# Side-chain replacements in a nanobody against RaiA

The target was ribosome-associated translation inhibitor RaiA from the Parcubacteria group.

Target sequence: MNINIKATNIELTPQIKDYVNEKISCLDRYFNNIIEARVEIGVDSKHHQKGEIFFCEANIKVPGKILRIRKGAKKLLKAIDKTKDHGKVVLRRHKEKIQGRPSKENQKAEERMEEIENEE

Starting nanobody, numbered sequentially rather than by an antibody scheme: QVQLQESGGGLVQAGGSLRLSCAASGRTSSIYSMGWFRKAPGKEREFVAAINLSDGRTYYADSVKGRFAFSRDNAKNTVYLQMNSLKPEDTAVYYCVATPLLPKNPGSPNWYDYWGQGTQVTVSS

Here is the predicted structure of the unmutated complex.
């Protein structure tokens, strides 16, 4: 997949760029048709009063949908790791959805996960 | 994955010197900056010093300026903290830290993703 990285309130060093590329490229293992990932990393200026709060947001483009994941953490690499780990869950659930209709309970669980992702 | 191993801590008399070492291993190509923090009992972690490995620029806490000096070996994955004119107030566990970031605030622990186990430095009067 193509990976595009944007940094907010941090400098995008070669080292952090390589880390993001490595972690996000692992998502190809969970979904074959990822078109691109737009990744934003940095410090959220609205949370500077609670200490420096790092975030990672991935907008993963698949056929017919953009899957949005946003995770915060006290450390940047942790935010990236959490985004990759949740991306695995979201992509697996999307793959199951397009290969077969989930039960009503699975649809409710999926809706709750999407609400949680949007609130973050 | 980066692992940091500190060494060189110990007991020293006030006015004495110690040299701390930190060896990085694992994915060391992911390191952009390294540094030292310290924690004394009953206090929060305190910034001591940092270095940008790409250009060698160093940063020091005011409490250690002129007494502590960063250096590194020809092997870019090992850094040293030379501690001179030690005071009882310097007694702490010293932690090596590293990050793939250029810290906007070198004094904030949140900028450092990798932490060593720590080495005890005790300065007796």
């Amino acid at each position: 997949m193509n990976i595009n990285i944007k940094a907010t309130n941090i400098e995008l060093t070669p080292q952090i760029k390589d880390y993001v590329n490595e972690k996000i490229s692992c998502l190809d293992r969970y979904f074959n048709n990822i078109i691109e990932a737009r990744v934003e990393i940095g410090v959220d200026s609205k949370h500077h009063q609670k200490g420096e709060i790092f975030f990672c947001e991935a907008n993963i483009k698949v056929p017919g949908k953009i899957l949005r994941i946003r995770k915060g953490a006290k450390k940047l690499l942790k935010a990236i790791d959490k985004t990759k780990d949740h991306g695995k869950v979201v992509l697996r659930r999307h793959k199951e959805k397009i290969q077969g209709r989930p039960s009503k309970e699975n649809q409710k669980a999926e809706e709750r996960m999407e609400e949680i992702e949007n609130e973050e | 994955q980066v692992q940091l191993q500190e060494s060189g801590g110990g007991l020293v008399q006030a006015g004495g010197s110690l040299r701390l070492s930190c060896a990085a291993s694992g994915r060391t190509s992911s390191i952009y900056s390294m540094g030292w923090f310290r924690k004394a009992p009953g206090k929060e972690r305190e910034f001591v010093a940092a270095i940008n490995l790409s250009d060698g620029r160093t940063y020091y806490a005011d409490s250690v300026k002129g007494r502590f000096a960063f250096s590194r070996d020809n092997a870019k994955n090992t850094v040293y903290l030379q501690m001179n004119s030690l005071k009882p107030e310097d007694t702490a566990v010293y932690y090596c830290v590293a990050t793939p970031l250029l810290p906007k605030n070198p004094g904030s622990p949140n900028w450092y993703d990798y932490w060593g186990q720590g080495t005890q430095v005790t300065v007796s009067s």

Every structure and binding verdict here came from prediction, not measurement.

## D113G

The first mutant replaced binder D113 in CDR3, which packed against target L77 and hydrogen-bonded to its backbone. The predicted verdict on D113G was strongly detrimental, so the starting design remained the template. Glycine gave no reliable model of the complex, plausibly because removing the side chain cost both interactions and loosened the loop.

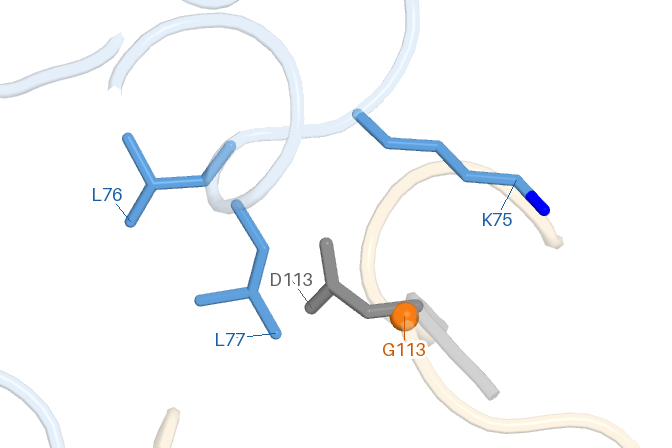
D113G with target K75, L76 and L77, showing the old side chain in gray, the replacement in orange and target residues in blue. In every panel, a dashed line is a polar contact in that particular model; the discussion ignores those that don't recur across predictions.

## W111Y

Binder W111 in CDR3 lay against target I10, V43, E52 and F54 and hydrogen-bonded to E52. W111Y was annotated as a predicted worse binder and dropped. Tyrosine retained only the F54 contact, suggesting that its single ring could not span this largely hydrophobic patch.

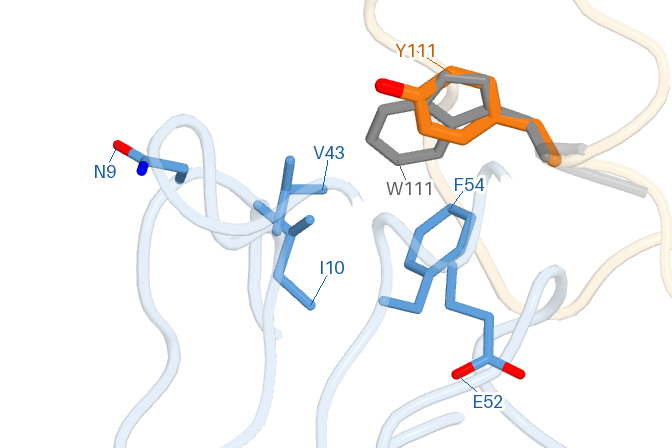
W111Y with target I10, V43, E52 and F54.

## D113Y

Tyrosine replaced binder D113, the hydrogen-bond partner of the target L77 backbone. Predicted binding under D113Y was severely impaired, and the template stood. The nanobody could not be placed with confidence. Since glycine had also failed, the site probably needed aspartate's compact hydrogen-bond acceptor.

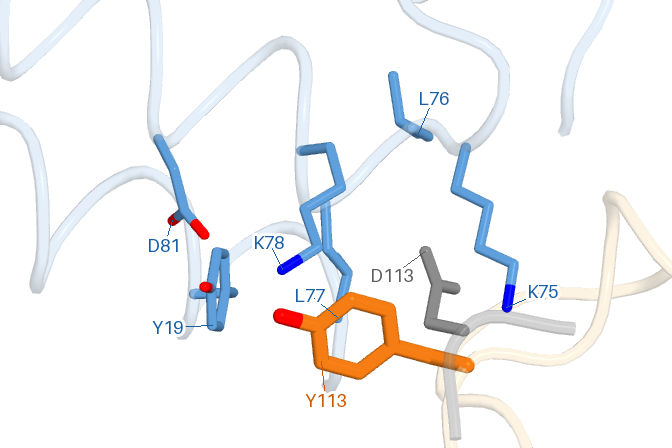
D113Y with target Y19, K75, L76, L77, K78 and D81.

## W111L

Leucine replaced binder W111, whose indole covered target I10, V43, E52 and F54. In the model, the mutant looked like a much worse binder than the template and was discarded.

Leucine contacted target I53 and F54, and the nanobody shifted. Binder R57 gained a salt bridge to target E11, while binder L102 formed a backbone-to-backbone hydrogen bond with E11 and met target T13. Binder R27 lost its salt bridge to target E22, and binder P100 lost its hydrogen bond to target T13 and its contact with Q15. Hydrophobicity alone seemed insufficient here, with a broad aromatic surface probably holding the orientation.

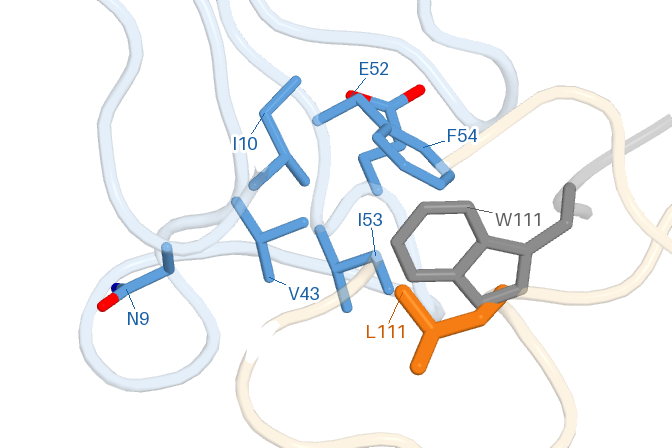
W111L with target I10, V43, E52, I53 and F54.

## Y32T

Binder Y32 in CDR1 rested on target T13 and Q15. The computed effect of Y32T on binding was neutral, and the template kept tyrosine. Threonine hydrogen-bonded to Q15, binder L102 gained contact with T13, and the binder P109 backbone hydrogen-bonded to target K75. These gains may have offset the lost ring packing.

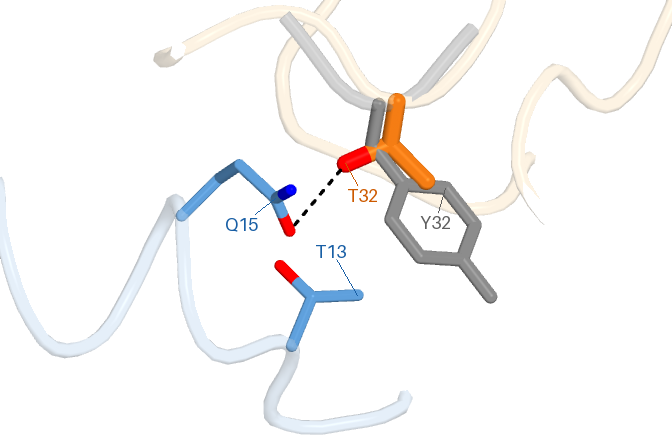
Y32T with target T13 and Q15.

## L101I

Binder L101 in CDR3 sat against target I16 and L76. The predicted verdict on L101I was beneficial, and this mutant became the template. Isoleucine touched the same residues, so the contacts did not explain the gain. Its branch nearer the backbone may have improved the fit.

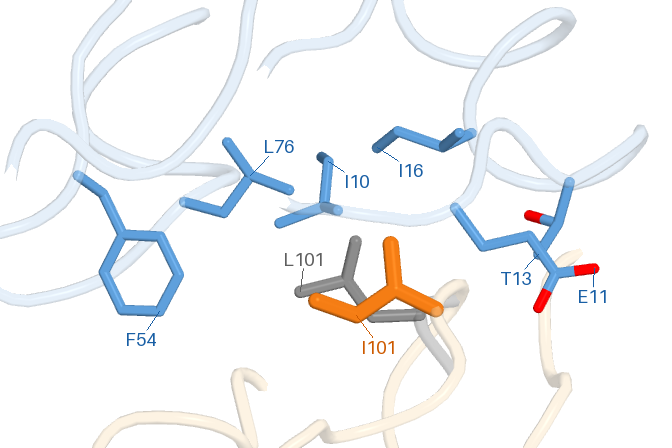
L101I with target I10, T13, I16, F54 and L76.

## Y112W

Binder Y112 in CDR3 hydrogen-bonded through its backbone to target K75. Y112W was noted as a predicted better binder and joined L101I in the template. Tryptophan kept that bond and added no target contact, leaving the gain unexplained, although the larger ring might have supported the loop.

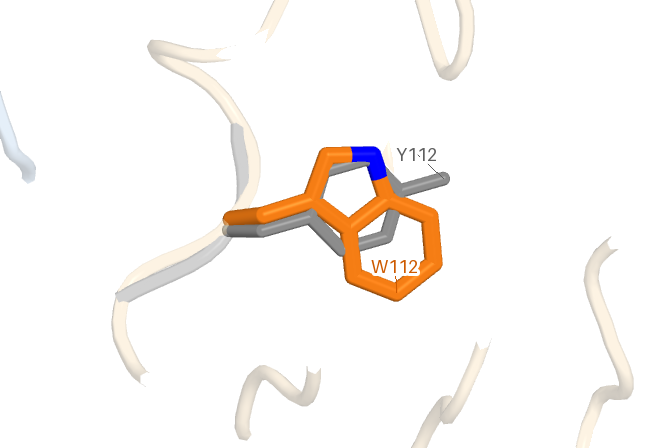
Y112W, with no target residue near enough to draw.

## N110I

In the template, binder N110 in CDR3 only grazed target G51, F54, K74 and K75. Modelled binding under N110I was greatly impaired, so asparagine stayed. Isoleucine packed against target I53 and F54, while binder D113 lost a hydrogen bond to the target L76 backbone. The new hydrophobic contact may have pulled the loop out of its preferred arrangement.

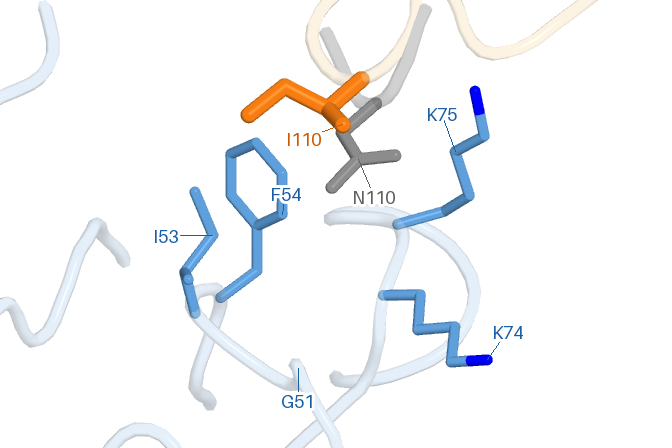
N110I with target G51, I53, F54, K74 and K75.

## P109E

Binder P109 in CDR3 made marginal contact with target K75. By prediction, P109E looked like neither a better nor a worse binder than the template, and it was not kept. Glutamate remained peripheral and formed no salt bridge with K75, which may explain the indifference to charge. Binder N110 gained a hydrogen bond to the target K74 backbone without evident benefit.

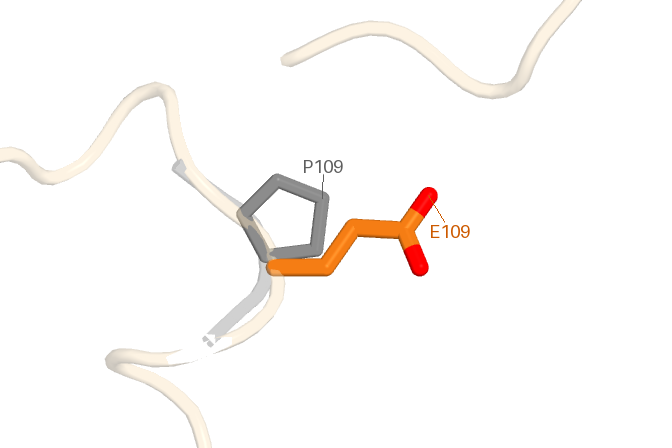
P109E, with no target residue within drawing range.

## I31V

Binder I31 in CDR1 only brushed target Q15. The expected effect of I31V on binding was neutral, and the template was unchanged. Valine touched Q15 just as lightly, so the missing methyl group had probably contributed little.

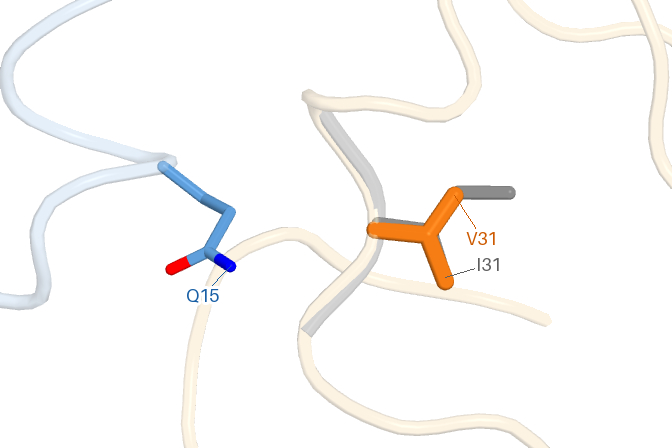
I31V with target Q15.

## S30W

Binder S30 in CDR1 scarcely reached target Q15. The computed verdict on S30W was beneficial, and it was carried forward with L101I+Y112W. Tryptophan lay against the helical target residues D18, Y19 and E22. That added packing apparently outweighed the loss of the hydrogen bond between binder D113 and the target L76 backbone.

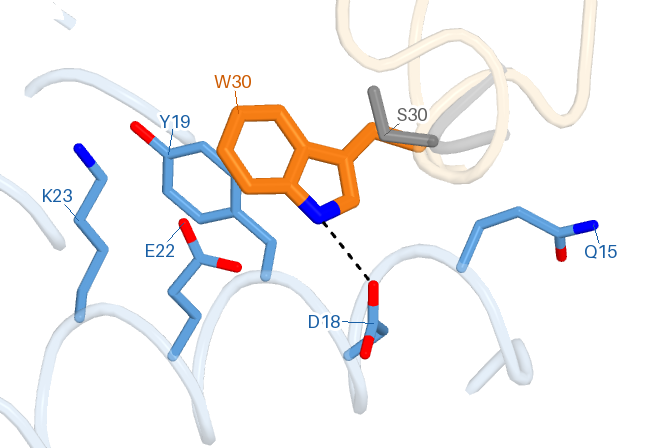
S30W with target Q15, D18, Y19, E22 and K23.

## P100I

Binder P100 in CDR3 nestled against target Q15, I16 and L77, with its backbone hydrogen-bonded to target T13. P100I was marked as a much worse binder in the prediction and rejected. Isoleucine kept these contacts and added target Y19, but binder Y32 lost its packing against Q15 and binder D113 lost its bond to the L77 backbone. The bulkier side chain probably disturbed its neighbours.

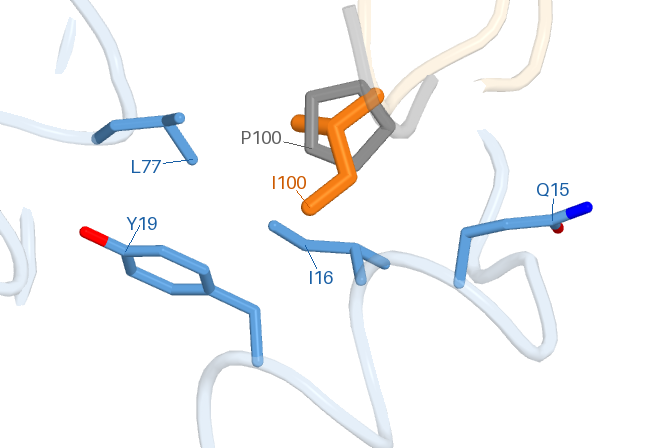
P100I with target Q15, I16, Y19 and L77.

## I31M

Methionine replaced binder I31, which lay at the fringe of target Q15. Predicted binding under I31M was preserved, and the template kept isoleucine. Methionine also only skimmed Q15. Together with valine, this suggested a position with little role at the interface.

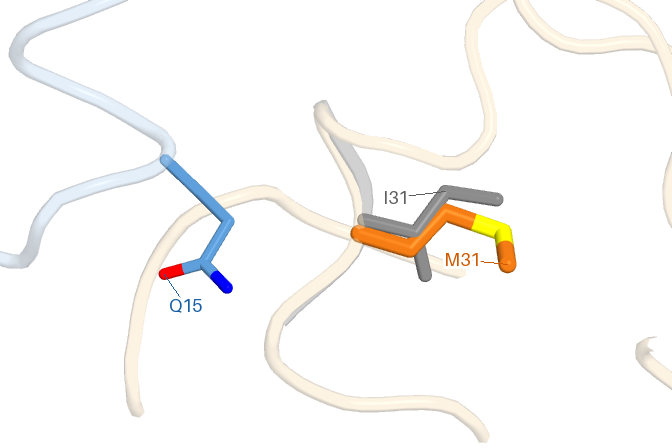
I31M with target Q15.

## P100M

Methionine replaced binder P100, which contacted target T13, Q15, I16 and L77. The modelled mutant looked like a worse binder than the template and was set aside. Methionine kept the T13 hydrogen bond and the packing, and reached target Y19, so the contacts did not explain the loss. Proline's ring may have set the loop shape, with flexible methionine easier to accommodate than branched isoleucine.

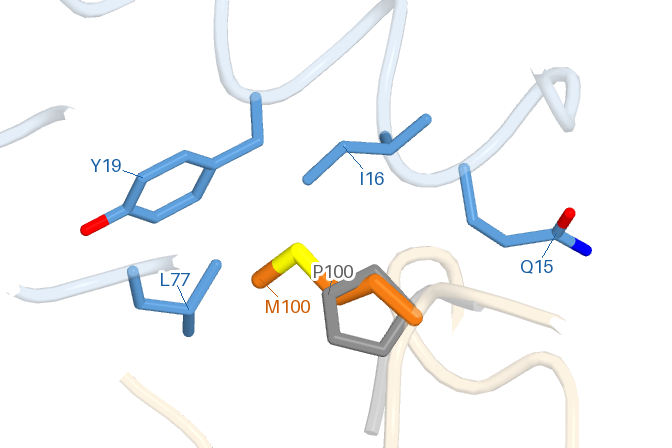
P100M with target Q15, I16, Y19 and L77.

## Y114M

Binder Y114 in CDR3 leaned on target L77. The predicted effect of Y114M on binding was neutral, and tyrosine was retained. Methionine hardly reached L77, while binder D113 regained its hydrogen bond to the target L76 backbone, possibly compensating.

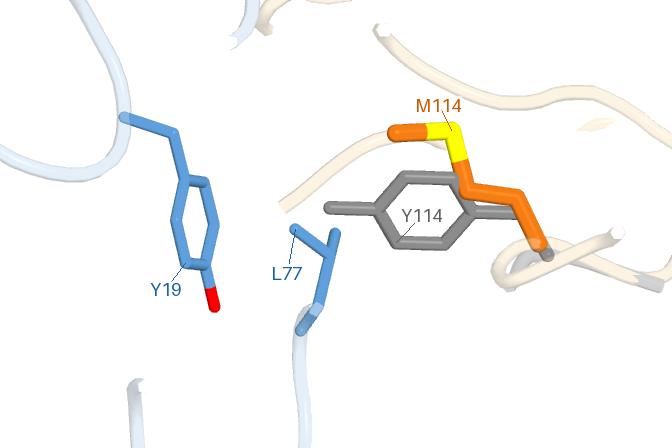
Y114M with target Y19 and L77.

## S30W+L101I+Y112W

The best design carried S30W+L101I+Y112W. It was predicted to bind far better than the starting nanobody, and its interface was modelled with confidence.

Final sequence: QVQLQESGGGLVQAGGSLRLSCAASGRTSWIYSMGWFRKAPGKEREFVAAINLSDGRTYYADSVKGRFAFSRDNAKNTVYLQMNSLKPEDTAVYYCVATPILPKNPGSPNWWDYWGQGTQVTVSS

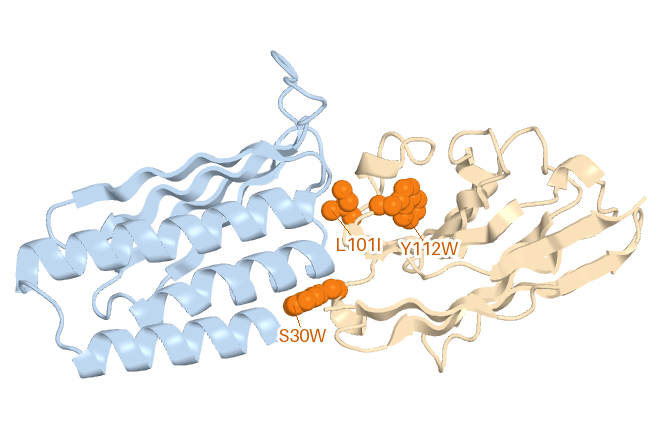
The final complex, with the target in pale blue, the binder in pale orange and the side chains of S30W+L101I+Y112W as orange spheres.

## What the predictions favored against RaiA

The predictions favored an interface carried mainly by CDR3. Binder position 111 needed tryptophan's broad ring, which in the final model covered target I10, V43, I53 and F54. Binder 113 needed aspartate at the target L77 backbone, and binder 100 needed proline against target Q15, I16 and L77. Isoleucine was preferred to leucine at binder 101, facing target I16 and L76, and tryptophan to tyrosine at binder 112.

In CDR1, tryptophan at binder 30 extended packing along target D18, Y19 and E22. The final model also paired binder R27 with target E22 and binder K104 with target N9, though neither position was varied. Binder positions 31, 32, 109 and 114 tolerated the replacements tried, without benefit.

The predictions argued against shrinking binder W111, removing the D113 carboxylate, or putting larger hydrophobic side chains at P100 or N110. Extra contact was no guarantee of improvement, and the favored designs left these CDR3 residues intact.